The target is a two-component system response regulator from the DPANN group.

Target sequence: MHSKIMIVDDEEDTVGLIKTLLKKEGYDVVTASSASECLKRLKEDGIDLILLDILMPEMSGRDLCIKLRKSREPYRGKIIYLSVIELLEYRKKYGKEELQKLNISDYITKPFDNRDLIRRVNAILA

Starting nanobody binder, numbered sequentially: EVQLLESGGGEVQPGGSLRLSCAASGFTVSDYSMHWYRQAPGKQREWVSTIIGSGYIKYASSVKGRFTISRDNAKNTLYLQMSSLRAEDTAVYYCAKGDPFYLSPENLDYWGQGTLVTVKP

This is the structural model for those sequences.
Amino acid sequence: MHSKIMIVDDEEDTVGLIKTLLKKEGYDVVTASSASECLKRLKEDGIDLILLDILMPEMSGRDLCIKLRKSREPYRGKIIYLSVIELLEYRKKYGKEELQKLNISDYITKPFDNRDLIRRVNAILA
Amino acid sequence: EVQLLESGGGEVQPGGSLRLSCAASGFTVSDYSMHWYRQAPGKQREWVSTIIGSGYIKYASSVKGRFTISRDNAKNTLYLQMSSLRAEDTAVYYCAKGDPFYLSPENLDYWGQGTLVTVKP
């Protein structure tokens, strides 16, 4: 089983760590350092899960998520936010229902425990 | 009234250092995301660094390892310590106040007037 995961994050060290962890779990991994690169790579073979940073230059991960879900050909796979912004702060800004409305499967705060990240990704793709 | 007042710009030789200050009034800097941007002649305004309310800090790749953002909550002041300056760092540097979700300049409501940094070739 080779679910394909895209990591969308502009921080190279974070991307490298997550890629290594997920490859050891047997996942296929692609990366994007920006919203623009994410959109380009989604035209490739299907992506089962996007791990999506929120605080990125030029276009935020939240704006990218809205674009992905509300486009003419929406991305229908799973999205997990992976962010330095705390979940409570997100809910305070955007309301408690916004994650559900955007079909966000999980919200993982950086820094994260490596085993916890893997467990939560496995749970979403199972 | 929100005000952001930058200072500390000037001329410096390559490899030199400068410390920029942004004195804030009308709000508490630790409650918001605070940013440094710069604009070189003929170029668009470019994000440099951010500190969010929780204290998380982020840098543009072009300045990482050379610049340090910080804040002094008692003085309500944001700082940018610049080291190992290069000619390409020549720009007007702006302090900005925003929310923690955006790094794009069009999403930020409050800007200072800017302070000029010139790195002599």
């Amino acid at each position: 089983m080779h679910s394909k995961i895209m990591i969308v994050d502009d921080e190279e060290d974070t991307v490298g760590l997550i890629k290594t962890l997920l490859k050891k779990e047997g996942y296929d991994v692609v990366t994007a350092s920006s919203a623009s690169e994410c959109l380009k790579r989604l035209k490739e073979d299907g992506i089962d899960l996007i791990l999506l940073d929120i605080l990125m230059p030029e276009m935020s991960g939240r704006d990218l998520c809205i674009k992905l879900r509300k486009s003419r050909e929406p991305y229908r796979g799973k999205i997990i936010y992976l962010s330095v912004i705390e979940l409570l702060e997100y809910r305070k800004k955007y309301g408690k229902e916004e994650l559900q409305k955007l079909n966000i499967s999980d919200y993982i705060t950086k820094p994260f425990d490596n085993r916890d990240l893997i467990r939560r990704v496995n749970a979403i793709l199972a | 009234e929100v005000q952001l007042l930058e200072s500390g710009g000037g001329e410096v030789q390559p490899g030199g250092s400068l410390r920029l200050s942004c004195a804030a009034s009308g709000f508490t800097v630790s409650d918001y995301s605070m940013h440094w941007y710069r604009q070189a002649p003929g170029k668009q305004r470019e994000w440099v660094s951010t500190i969010i309310g929780s204290g998380y800090i982020k840098y543009a790749s072009s300045v990482k390892g050379r610049f340090t953002i910080s804040r002094d909550n008692a003085k309500n002041t944001l700082y940018l310590q610049m080291s190992s300056l290069r000619a390409e760092d020549t720009a007007v540097y702006y302090c900005a106040k925003g929310d923690p979700f955006y790094l794009s300049p069009e999403n930020l409501d409050y800007w200072g007037q800017g302070t000029l940094v010139t790195v002599k070739p």

All structures and outcomes here are computed predictions, not laboratory measurements.

Q: With the starting binder as the baseline, what does Y102F+S104R in CDR3 do?

A: The mutant comes out behind in the prediction. Y102 rests against target S60 and D63 and hydrogen-bonds to target D63 and Y94, while S104 only grazes target E58. Losing the tyrosine hydroxyl or adding a bulky arginine could be responsible, but the mutant cannot be placed reliably on the target.

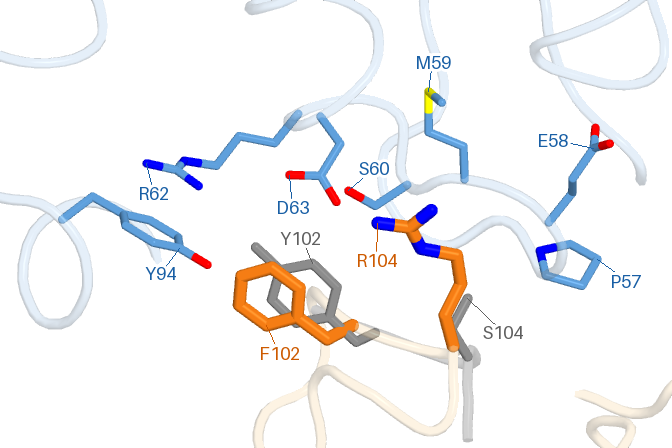
Y102F+S104R near target E58, D63 and Y94, with old side chains gray, new ones orange and target residues blue. Here and below, any dashes link polar atoms that lie close in one sampled model; the description keeps to bonds found in a majority of the models.

Q: How does S54P+S104P, with prolines in CDR2 and CDR3, fare?

A: Its predicted effect is negative. S54 has no stable target contact, and neither proline makes one. Binder I52 and Y56 gain contact with target L55, but binder W47 leaves target P57 and binder K58 loses its salt bridges to target D10 and D53. Proline restricts the backbone, so either mutation may shift how the binder sits.

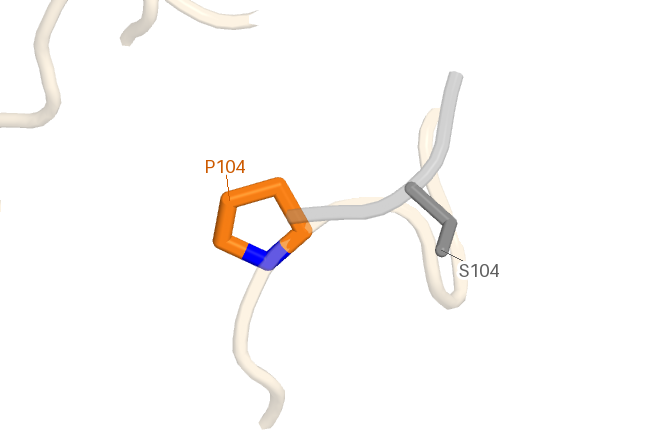
S104P, with the old binder overlaid on the new pose.

Q: What happens with D99E+Y102F in CDR3?

A: This mutant falls far behind in the prediction, with no dependable pose. In the baseline, D99 forms a salt bridge with target K93. Glutamate keeps the charge but adds length, and phenylalanine lacks the hydrogen-bonding hydroxyl of Y102. Either could disturb the loop's polar contacts.

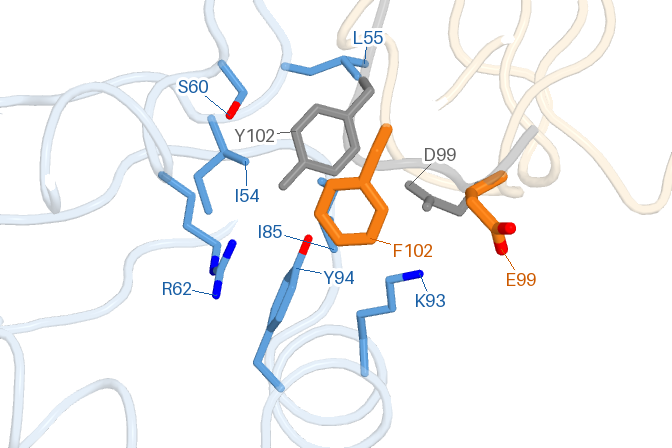
D99E+Y102F with target S60, R62, K93 and Y94.

Q: What does S104Q+N107H in CDR3 do?

A: It comes out far ahead in the prediction and becomes the baseline. Where serine only brushed target E58, Q104 lies against target E58 and M59 and hydrogen-bonds to the backbone of M56 and E58. H107 adds a faint touch on target D63. Binder D99 and Y102 gain hydrogen bonds to target Y94 and R62 respectively, and binder F101 reaches target E89. Glutamine's longer reach is a plausible cause, though neither mutation is tested alone.

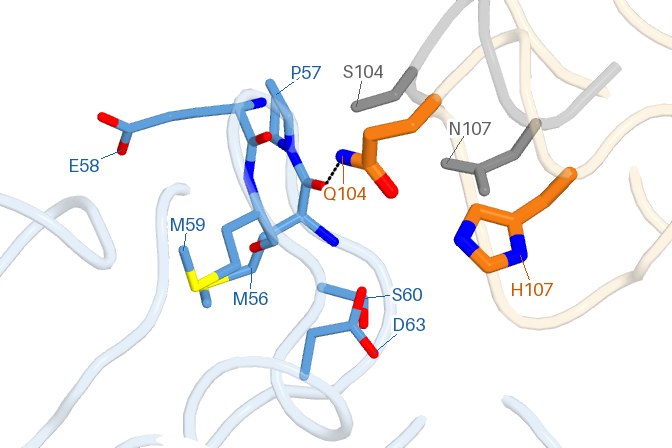
S104Q+N107H with target M56, E58, M59 and D63.

Q: How does G53A in CDR2 compare?

A: The predicted effect is positive, and A53 joins the baseline. Neither residue holds a contact with the target, so contacts do not explain the gain.

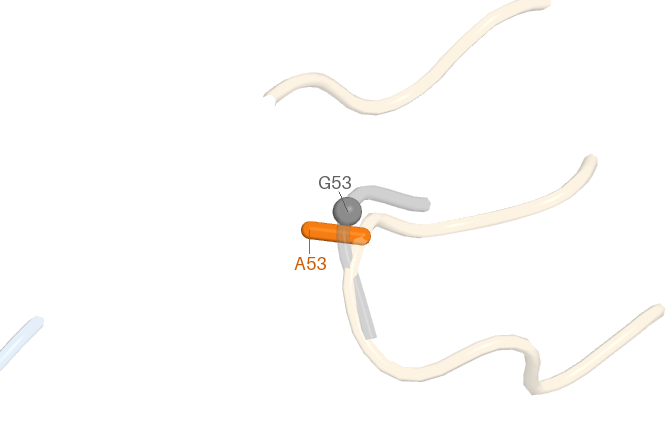
G53A in the binder.

Q: What follows from D99Y+F101Y in CDR3?

A: The predicted effect is strongly negative, and no reliable pose emerges. D99Y removes the charge that pairs with target K93. F101 nestles among target I54, I85, E89, Y90, K93 and Y94, where an added hydroxyl may suit the nonpolar surfaces poorly. The share of each mutation is unknown.

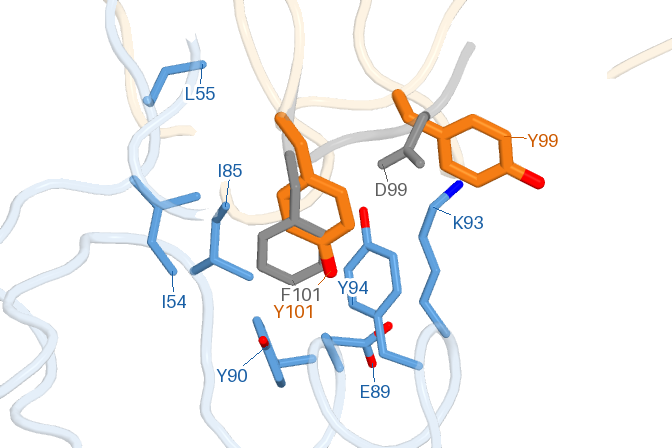
D99Y+F101Y with target I54, I85, Y90, K93 and Y94.

Q: What about Y56L+D99N, spanning CDR2 and CDR3?

A: The pair lands far behind in the prediction. L56 keeps tyrosine's contact with target V84 and adds P111, but neutral N99 loses aspartate's hold on target K93 and Y94. Binder K58 trades target E11 for D53, and binder F101 loses target I54. The missing charge may matter, as may the missing ring.

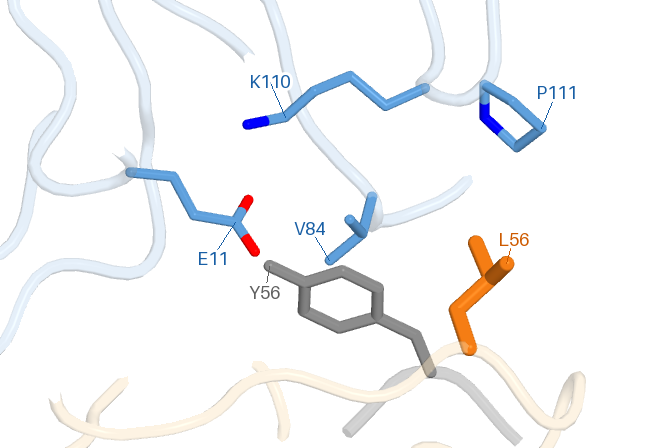
Y56L with target E11, V84, K110 and P111.

Q: What does D99S do alone?

A: It has a large negative effect in the prediction. Serine gives up the salt bridge to target K93 and the hydrogen bond to target Y94, while binder I52 and F101 lose target V84 and I54 respectively. This isolates position 99 and suggests that its carboxylate helps seat other parts of the interface.

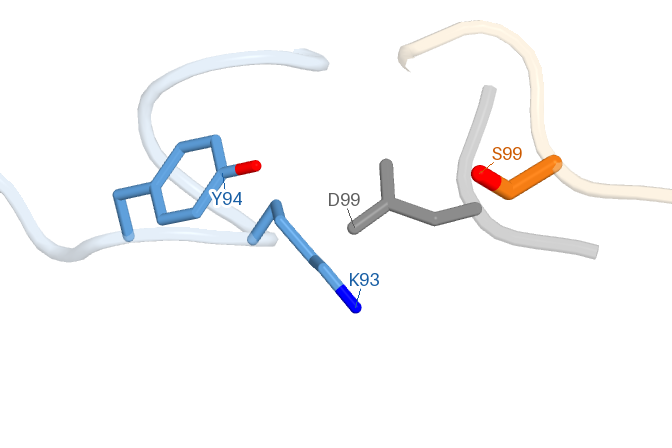
D99S with target K93 and Y94.

Q: Where does I57Q+Q104P, in CDR2 and CDR3, stand?

A: It trails far behind the baseline in the prediction. Position 57 has no lasting target contact either way. P104 merely skims target M56 through M59, without glutamine's hydrogen bond to the M56 backbone. That loss is a likely contributor, even though binder H107 gains a hydrogen bond to target D63, but I57Q cannot be ruled out.

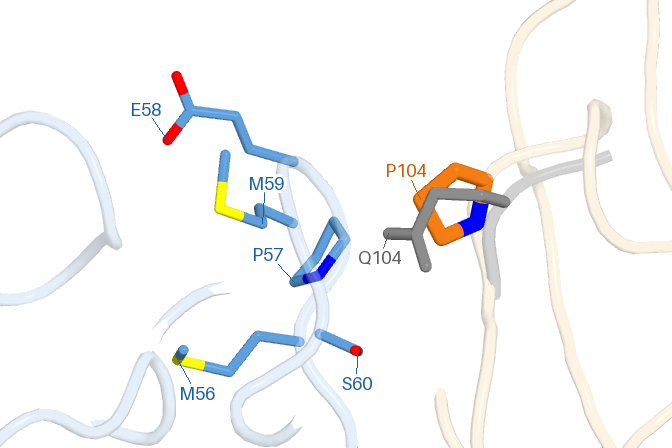
Q104P with target M56 through S60.

Q: What happens when Y56K puts a positive charge in CDR2?

A: The predicted effect is large and negative. Lysine still meets target V84 and adds a salt bridge to target E86 and a hydrogen bond to the target K110 backbone. However, binder K58 swaps its salt bridge from target E11 to D53 and sits near the like charge of target K110. Binder D99 loses its bond to target Y94, and binder F101 loses target I54. The local gains seem to be outweighed elsewhere.

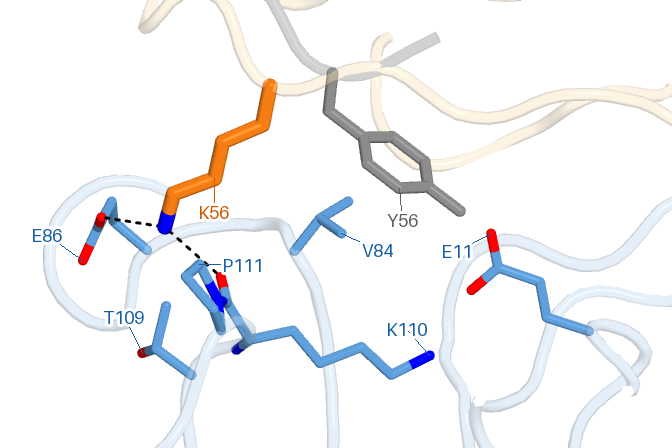
Y56K with target V84, E86 and K110.

Q: How does V29I+A53L, in CDR1 and CDR2, fare?

A: It comes out behind in the prediction. Both side chains grow, but neither position engages the target before or after, so the contacts offer no explanation.

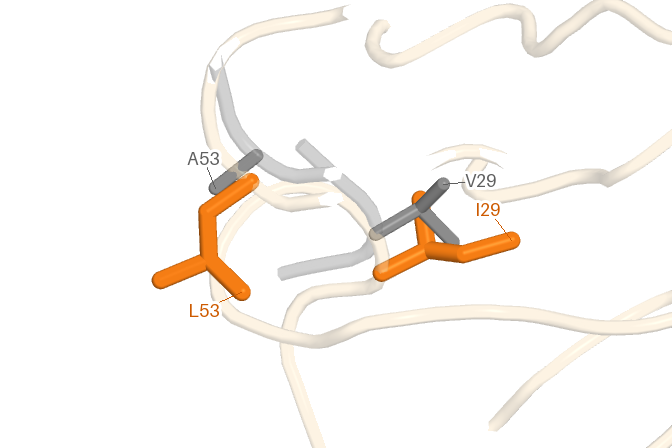
V29I+A53L in the binder.

Q: What does K58Q+F101Y, in CDR2 and CDR3, do?

A: The prediction puts it far behind, with its placement uncertain. K58 forms salt bridges with target D10 and E11 and hydrogen-bonds to the target L55 backbone. Neutral glutamine cannot pair with those acids in the same way, and F101Y again adds a hydroxyl to a closely packed ring. Either could account for the drop.

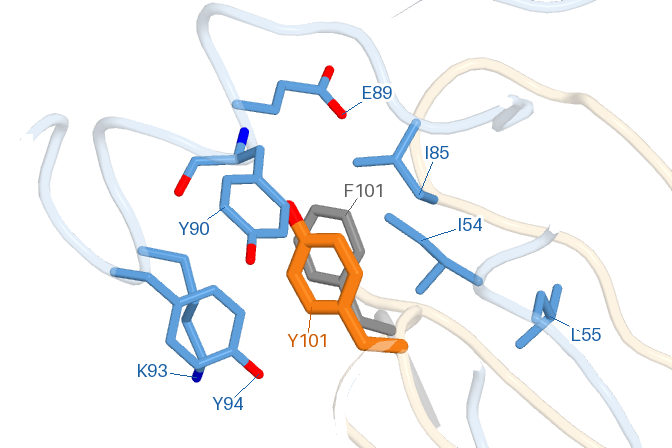
F101Y with target I54, I85, Y90 and Y94.

Q: What does Y56L do by itself?

A: Its predicted effect is strongly negative. Leucine still touches target V84, but binder K58 shifts its salt bridge from target E11 to D53, binder D99 loses its bond to target Y94, and binder F101 loses target I54. Y56K shows the same pattern, suggesting that an aromatic ring here helps position the wider interface.

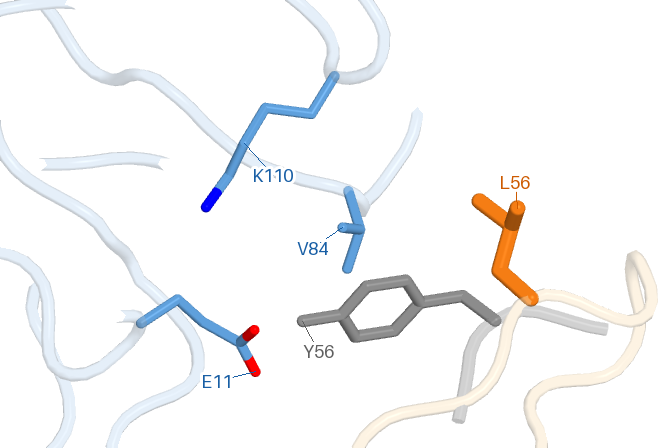
Y56L with target E11, V84 and K110.

Q: And Y56W?

A: It comes out about level in the prediction, so the baseline keeps Y56. Tryptophan lies against target V84 as tyrosine does, and binder K58 and Q104 add contacts with target P57. This fits a preference for an aromatic side chain, with no evident reward for extra size.

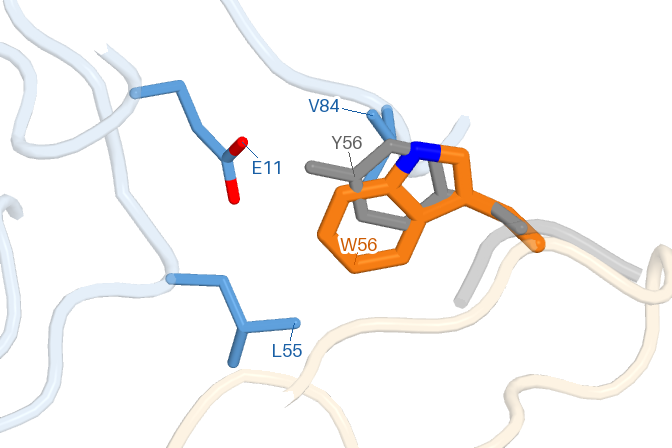
Y56W with target E11, L55 and V84.

Q: What is the effect of D31S+Y32D in CDR1?

A: The mutant comes out ahead in the prediction, and both mutations enter the baseline. Together they move a negative charge along by one position and remove a ring. Neither site contacts the target steadily before or after, leaving the gain unexplained.

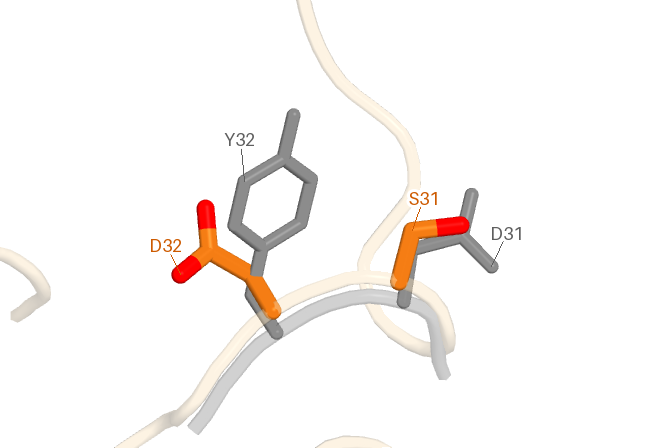
D31S+Y32D in the binder.

Q: How does K58S+Y102W compare?

A: It ends up far behind in the prediction, without a trustworthy pose. Serine cannot replace the salt bridges from K58 to target D10 and E11. Tryptophan is bulkier than Y102 and may be unable to reproduce its hydrogen bonds to target R62 and D63. The two effects cannot be separated.

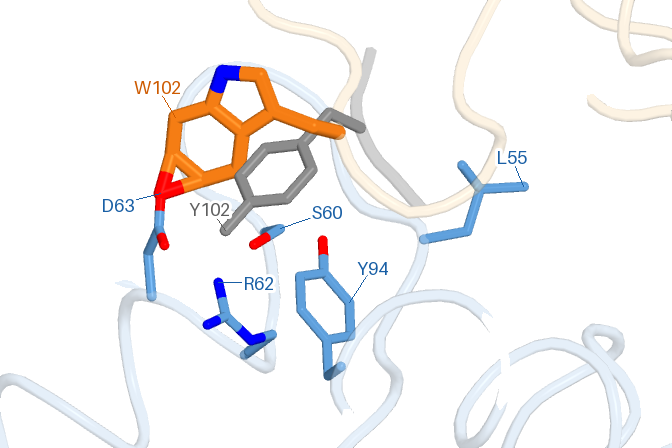
Y102W with target S60, R62, D63 and Y94.

Q: What happens with Y56F+D99S?

A: The predicted effect is strongly negative. F56 preserves the contact with target V84, while S99 loses aspartate's contacts with target K93 and Y94. Since D99S alone is very costly on an earlier baseline, it may explain this result without any harm from phenylalanine.

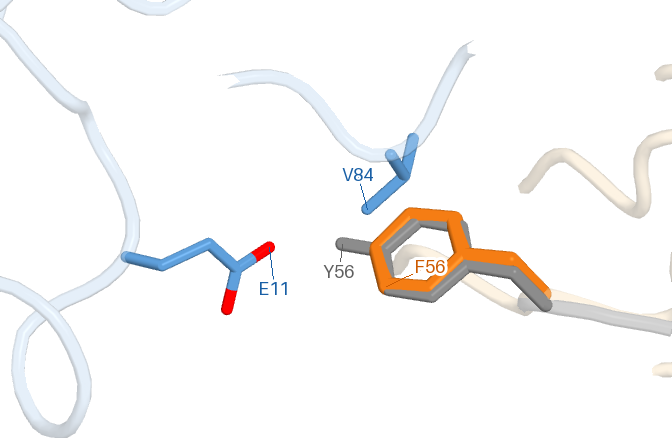
Y56F with target E11 and V84.

The best design overall carries D31S+Y32D+G53A+S104Q+N107H. It comes out far ahead of the start in the prediction, with a confidently modelled interface.

Final sequence: EVQLLESGGGEVQPGGSLRLSCAASGFTVSSDSMHWYRQAPGKQREWVSTIIASGYIKYASSVKGRFTISRDNAKNTLYLQMSSLRAEDTAVYYCAKGDPFYLQPEHLDYWGQGTLVTVKP

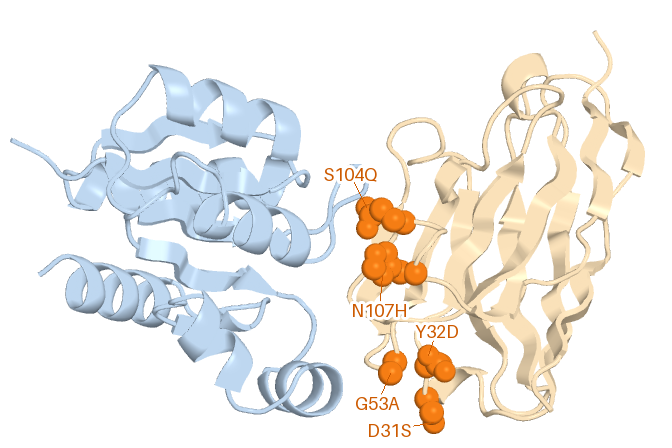
The final complex, with the target pale blue, the binder pale orange and side chains that differ from the start as orange spheres.

Against this target, the predictions favor an interface carried by CDR3 and CDR2. In CDR3, they favor aspartate at 99 beside target K93 and Y94, phenylalanine at 101 against target I54, I85 and Y90, and tyrosine at 102 to hydrogen-bond with target R62 and D63. Binder L103, never varied, covers target L55 through P57, while glutamine at 104 offers an amide to the backbone of that same loop.

In CDR2, they favor tyrosine or tryptophan at 56 against target V84, and lysine at 58 facing the acidic target D10 and E11. Binder framework residues W47 and K64 add contacts with target P57 and E11 respectively. Away from the contacts, binder A53 and the pair S31 and D32 are preferred.

The clearest things to avoid are serine at binder position 99 and leucine or lysine at 56, each costly alone. Other replacements of D99, changes to K58, F101 or Y102, proline at 54 or 104, arginine at 104 and leucine at 53 also appear unfavorable for predicted binding, though that evidence comes only from paired mutations.